Designing a minibinder against a Streptomyces acyl carrier protein

The target is an acyl carrier protein from Streptomyces, a small helical protein of the kind that holds growing acyl chains during biosynthesis. The site is a mostly helical surface of valines and alanines, bordered by acidic residues and a tryptophan. All structures and outcomes here are predicted by a model, and none comes from an experiment.

Target sequence: MAHAQHSPETVRTWLITCFAGHVRLPAQEIDPVRPFSDYGLNSVGSVGLAADIEDHCGVVVTADEMWDHPSVDALGLLIARKLADTPAGALDSAN

Starting binder, 83 residues: SSIYRYAKRALEDIKANVKDPRAFKPIMMMVDVVLYFGDKELIELFIDVLEKHIEFLKEEGDEEAEEDTEEVEKALKRFKKLA

The predicted pose of the binder on its target:
């Protein structure tokens, strides 16, 4: 059985954990629809988050895209969309 | 470092779109990022971005562009002292 490292669900779960680290909160306290700025993410933190995304899944998120997708749910959907536009992004059993 | 490479690329992308009033906000947000790294290369790149945006804003000439110019010129003076 093949492993899907970058499904929409695994991206969302990873992103919650990553963002929680940047704002020093438990992952359970992150509301996926709430803007990152409500948790105090500043410009350096935003750049750090975008760099972590690129390191984790190879997806480049521009500064404009960070502003246009300012929550876990919004950003997670953008990342998943970019991954699907990269060749062979389908889950093993859920093409 | 990957955060540094991202910051440098972000500035280069801003520079490519610097002739647009929408560049003001991302430019000003990068002030703290460039200060965070503090290296000459990133500072010199940011100075170039600031100078080019000021040129654009002065060509626009409206009241909002004049206000933005004042803020960008203040940042430029600060970073030129660091270069």
């Amino acid at each position: 059985m093949a492993h899907a490292q970058h499904s929409p669900e695994t991206v969302r779960t990873w992103l919650i954990t990553c963002f929680a680290g940047h704002v020093r909160l438990p992952a359970q306290e992150i509301d996926p629809v709430r803007p990152f700025s409500d948790y105090g993410l500043n410009s350096v933190g935003s750049v750090g988050l975008a760099a972590d995304i690129e390191d984790h899944c190879g997806v480049v998120v521009t500064a404009d895209e960070m502003w246009d997708h300012p929550s876990v749910d919004a950003l997670g959907l953008l990342i998943a969309r970019k991954l699907a536009d990269t060749p062979a992004g389908a889950l093993d059993s859920a093409n | 470092s990957s955060i540094y490479r991202y910051a440098k690329r972000a500035l280069e992308d801003i520079k490519a779109n610097v002739k647009d009033p929408r560049a003001f906000k991302p430019i000003m947000m990068m002030v703290d990022v460039v200060l965070y790294f503090g290296d000459k290369e990133l500072i010199e790149l940011f100075i170039d971005v600031l100078e080019k945006h000021i040129e654009f804003l002065k060509e626009e000439g409206d009241e909002e562009a004049e206000e933005d110019t004042e803020e960008v010129e203040k940042a430029l003076k600060r970073f030129k002292k660091l270069a």

On the binder's helix 1, S2 hydrogen-bonds to target D55, I3 rests against V47 and G48, and R9 forms a salt bridge with E54. Binder Y6 lies against target V47, A50 and V61 and hydrogen-bonds to the backbone of V61 and A63. On helix 2, M29 meets target S43 and W67, V33 covers S43, V44 and V47, and Y36 leans on V44. Each step makes substitutions in the binder and is compared with the best design so far.

1. A23M and K25N, both on helix 2, are predicted to boost binding greatly. Neither original residue holds a steady contact, whereas M23 now lies against target D64 and N25 against target W67. The gain probably comes from extending the interface over this edge of the site, though the share of each is unknown. Both are carried forward.

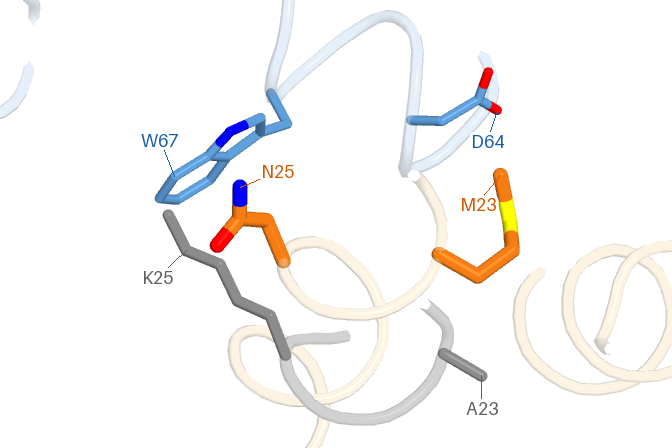
K25N and A23M beside target D64 and W67, with old side chains in gray, new ones in orange and target residues in blue. Only one of the repeated predictions is pictured each time, with dashes for its possible hydrogen bonds; the text follows the consensus of the predictions, so the two can differ.

2. Together, S2Y, R5K, Y6Q and M29S are predicted to be strongly deleterious. The variant cannot be placed reliably, so only the old contacts offer clues. R5 has no steady partner, but S2 bonds to target D55, Y6 covers the patch around target V47, and M29 fits against target S43 and A63. Losing the ring and the long methionine plausibly removes much of the nonpolar fit. The set is dropped.

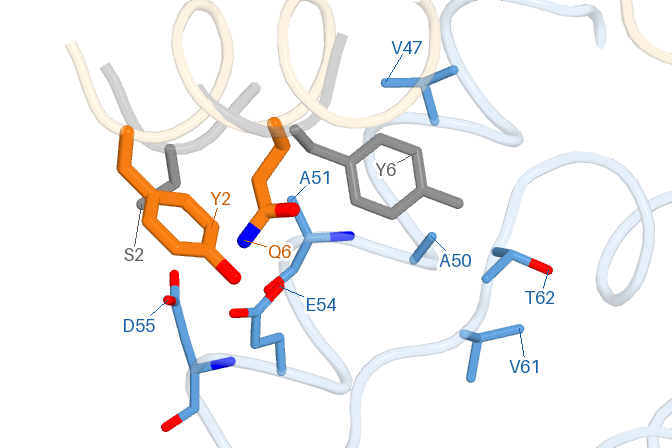
Y6Q and S2Y, overlaid on the earlier pose, near target V47, A50, D55 and V61.

3. I3F, D32V, V33N and Y36M are predicted to diminish binding sharply and are discarded. No dependable pose emerges. Beforehand, binder I3, V33 and Y36 together cover target V44, V47 and G48, while D32 only grazes S43 and V44. A polar asparagine against the valines is a plausible cost, but the substitutions cannot be separated.

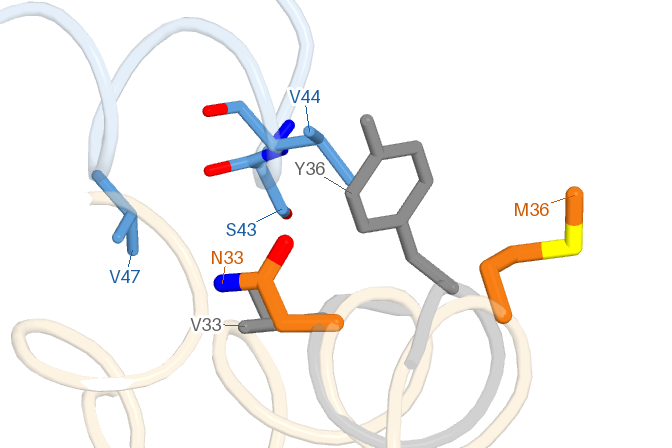
Y36M and V33N, overlaid on the earlier pose, with target S43, V44 and V47.

4. The pair A7S and R22K is predicted to be beneficial. Both positions previously lack steady contacts. Now S7 on helix 1 brushes target V47, and K22 on helix 2 just reaches target D64 and D68. Lysine suits those acidic neighbours, but arginine is positive too, and such light contacts explain little. Both substitutions join the best design so far.

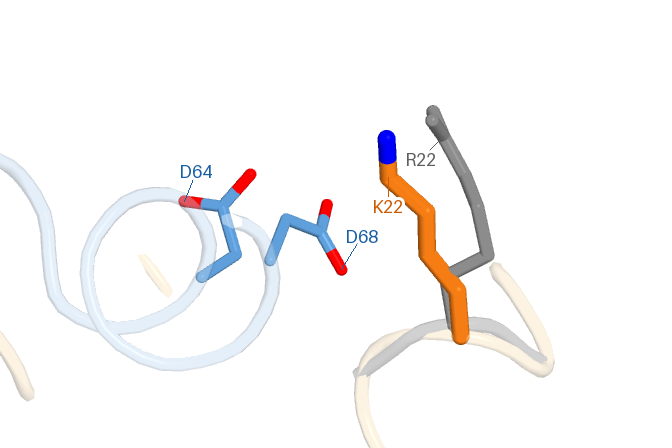
R22K near target D64 and D68.

5. With Y6F and Y36F, binding is predicted to diminish greatly. The rings stay in contact, F6 with target V47, A50, A51 and V61, and F36 with target V44. Phenylalanine lacks tyrosine's hydroxyl, however, and position 6 loses its hydrogen bonds to the target backbone at V61 and A63. That is the likeliest cause, although Y36F may contribute. The tyrosines stay.

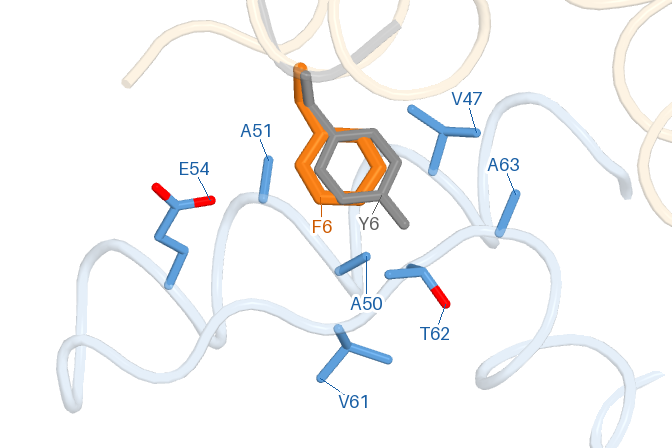
Y6F among target V47, A50, A51, V61 and A63.

6. A10L and D32E are predicted to be highly deleterious. On helix 1, A10 only skims target A63, while L10 presses on V47 and T62. On helix 2, E32 turns a light touch into packing against target N42, S43 and V44, with hydrogen bonds to N42 and the S43 backbone. Meanwhile binder Y6 gains contact with target E54 but loses its packing on V47 and V61 and its bond to A63. The larger side chains may push Y6 out of place, and neither is kept.

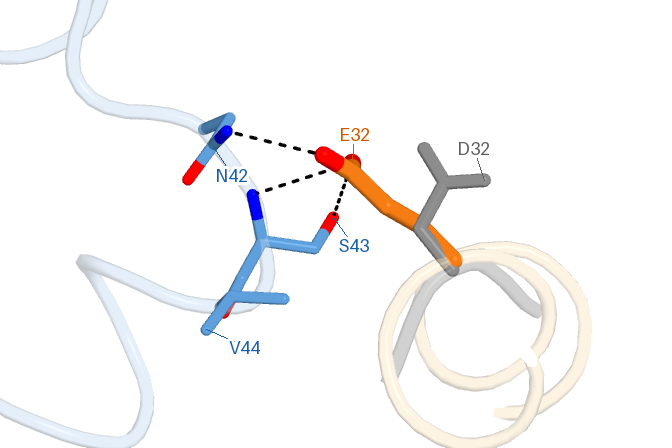
D32E beside target N42, S43 and V44.

7. On helix 1, R9E and I14W are predicted to diminish binding severely. R9 had paired with target E54 and rested on V60, while I14 lightly met target A63. The variant's pose is uncertain, but glutamate would be expected to repel E54, and tryptophan may be too bulky. The pair is set aside.

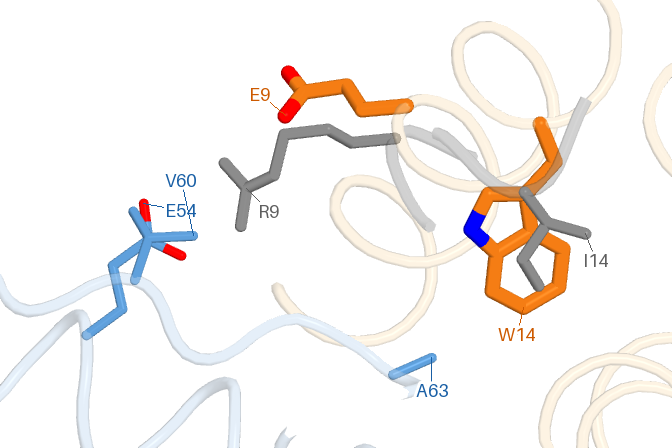
R9E and I14W, overlaid on the earlier pose, with target E54, V60 and A63.

8. The combination of N25R and E66K is predicted to be deleterious and is not retained. R25 lies against target W67 as N25 did, and binder position 66, on helix 4, has no steady contact either way. Binder Y6 loses its hydrogen bond to the target A63 backbone, which may signal a small shift, but the contacts give no clear cause.

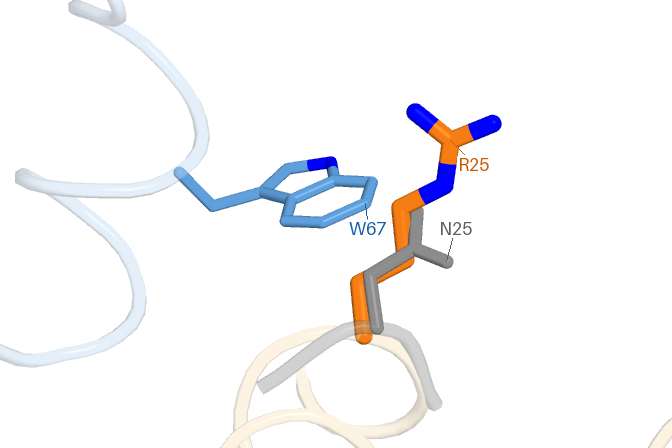
N25R next to target W67.

9. Placing isoleucines on helix 2, M29I and Y36I, is predicted to diminish binding greatly. M29 had bonded through its backbone to target S43 and nestled against S43 and A63, while Y36 covered target V44. The variant has no trustworthy pose. Isoleucine is nonpolar but shorter and branched near the backbone, so reach and shape may matter here. Both are dropped.

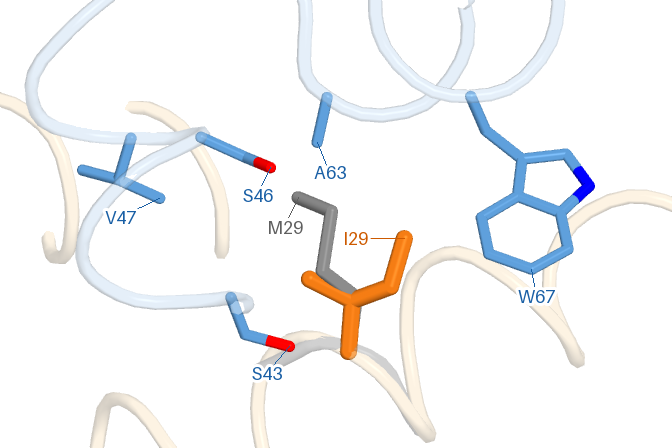
M29I, overlaid on the earlier pose, near target S43, V47, A63 and W67.

10. R9K, M30F, G38N and K81A are together predicted to boost binding. K9 keeps the salt bridge to target E54 but gives up V60. On helix 2, F30 sits against target V47, which M30 scarcely reached, so its ring plausibly improves the nonpolar fit. Binder positions 38, in a loop, and 81, on helix 4, make no steady contact. Elsewhere, binder R5 gains a salt bridge to target D55, and Y6 loses its bond to target A63. No single substitution can take the credit, and all are carried forward.

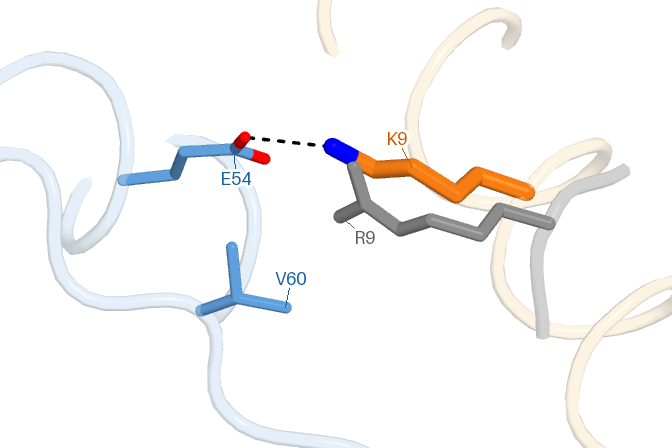
R9K with target E54 and V60.

11. For Y6Q and K9P, the predicted effect is strongly deleterious. The binder can no longer be positioned with confidence. Glutamine removes the ring that covered target V47, A50, A51 and V61, while proline removes the charge paired with target E54 and probably distorts helix 1. Neither is kept.

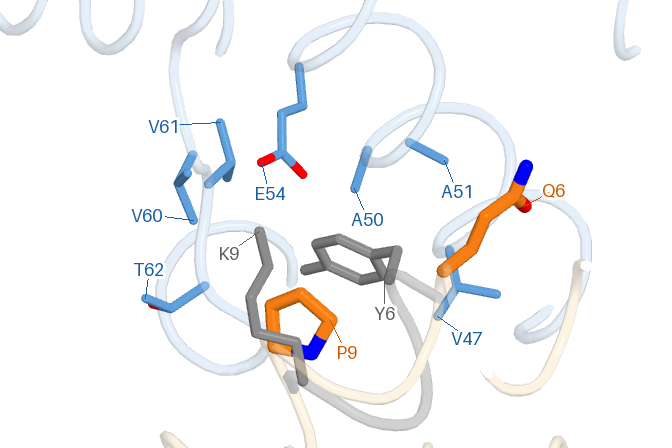
Y6Q and K9P, overlaid on the earlier pose, near target V47, A50, E54 and V61.

12. I3F and D68R are predicted to be neutral. F3 retains isoleucine's contacts with target V47 and G48 and adds V44, while binder position 68, on helix 4, remains without a steady partner. Binder R5 loses its bridge to target D55, and V33 loses contact with target S43, so gains and losses may cancel. The best design so far stands.

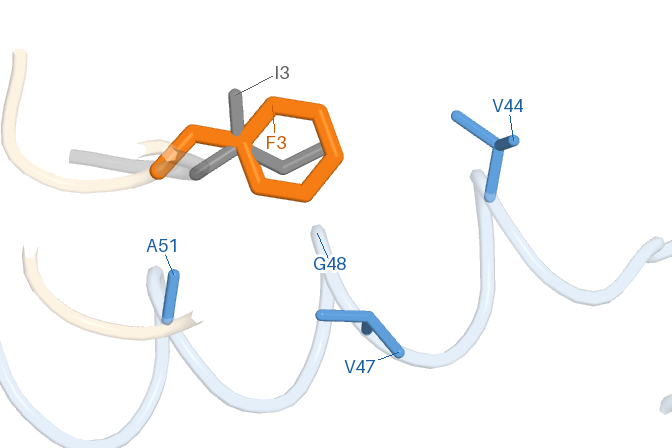
I3F beside target V44, V47, G48 and A51.

13. As a group, S2A, I3T, N25D and Y36R are predicted to diminish binding sharply. No reliable pose is found. Alanine cannot make serine's side-chain hydrogen bond to target D55, and the other substitutions put more polar or charged groups where the binder had covered target V47, G48, W67 and V44. Any of these could contribute, and the group is discarded.

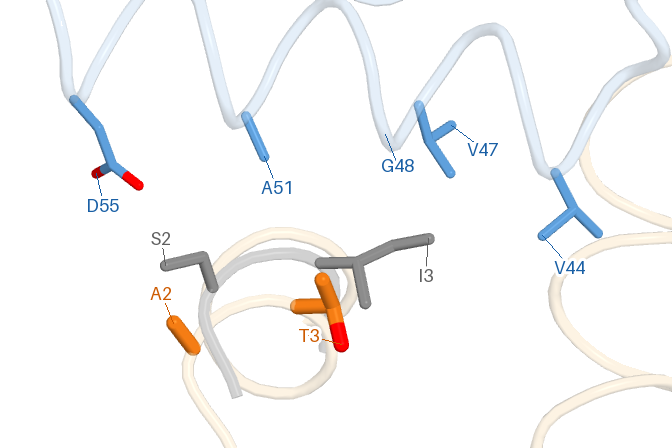
I3T and S2A, overlaid on the earlier pose, with target V47, G48 and D55.

14. D13N and E63P are predicted to leave binding essentially unchanged. On helix 1, D13 sits near the like charge of target D64, whereas uncharged N13 grazes T62 and D64. Binder position 63, on helix 4, has no steady contact before or after. Any relief from repulsion may be offset by the loss of the bridge between binder R5 and target D55. Neither substitution is adopted.

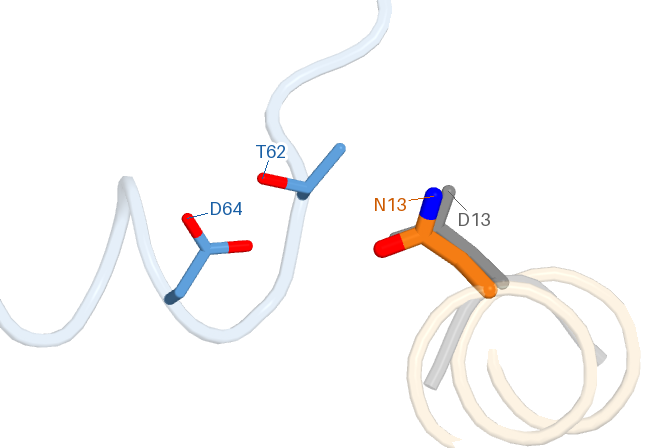
D13N near target T62 and D64.

15. D13T with M23K is predicted to be highly deleterious. T13 removes the like charge near target D64 and makes no steady contact. K23 lies against D64 as methionine did and adds a salt bridge. These contacts look favorable and do not explain the result. The pair is dropped.

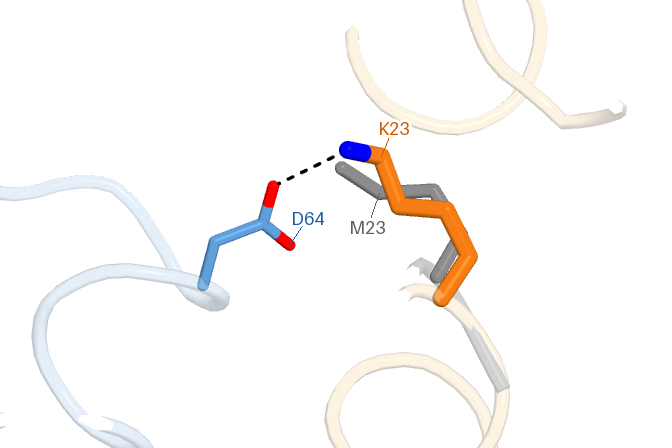
M23K beside target D64.

16. Pairing D13N with P26A is predicted to be neutral. N13 again replaces the like charge with light contact at target T62 and D64, and A26 on helix 2 rests against target A63 and D64 just as proline did. Either small side chain seems to serve there. The best design so far is unchanged.

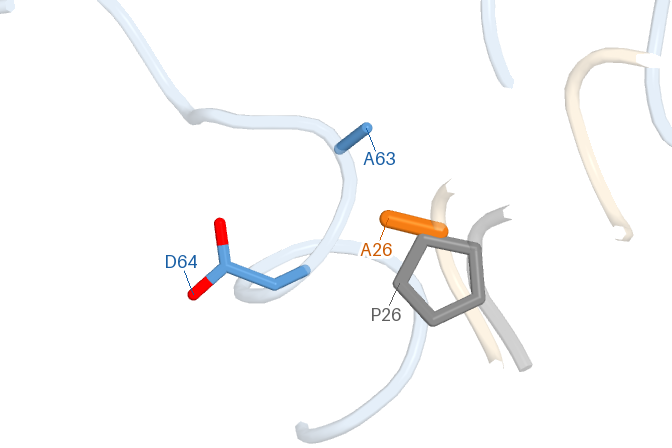
P26A with target A63 and D64.

The best design overall comes from step 10 and carries A7S, R9K, R22K, A23M, K25N, M30F, G38N and K81A. It is predicted to bind far better than the start, and its interface is modelled with confidence.

Final sequence: SSIYRYSKKALEDIKANVKDPKMFNPIMMFVDVVLYFNDKELIELFIDVLEKHIEFLKEEGDEEAEEDTEEVEKALKRFKALA

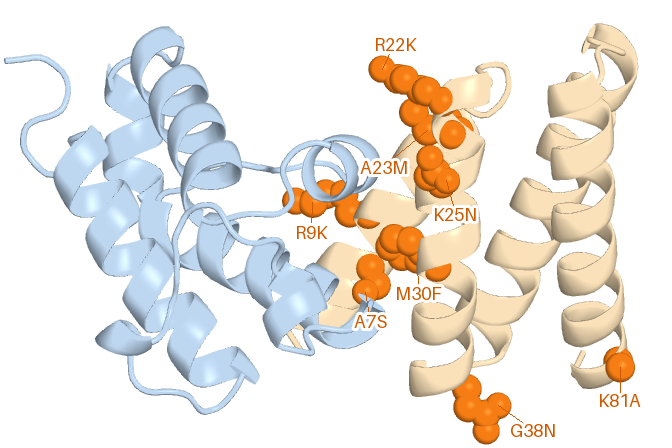
The final complex, with the target in pale blue, the binder in pale orange and side chains that differ from the start as orange spheres.

The predictions favor a binder that covers target V44, V47 and their neighbours with nonpolar and aromatic side chains: isoleucine or phenylalanine at position 3, along with Y6, M29, F30, V33 and Y36. Position 6 appears to want tyrosine, which combines a ring with a hydrogen bond to the target V61 backbone. Around this core, they favor S2 bonding to target D55 and positive residues at 5, 9 and 22 facing target E54, D55 and D64. Binder M23, N25 and a small residue at 26 extend the interface across target A63, D64 and W67.

The predictions disfavor combinations that make the core more polar, put isoleucines at 29 and 36, enlarge positions 10 and 32, or place an acid or proline at 9. Extra positive charge is no sure gain either, since the variants with lysine at 23 or arginine at 25 are predicted to bind less well. Because every step changes several residues, these preferences for individual positions remain inferences.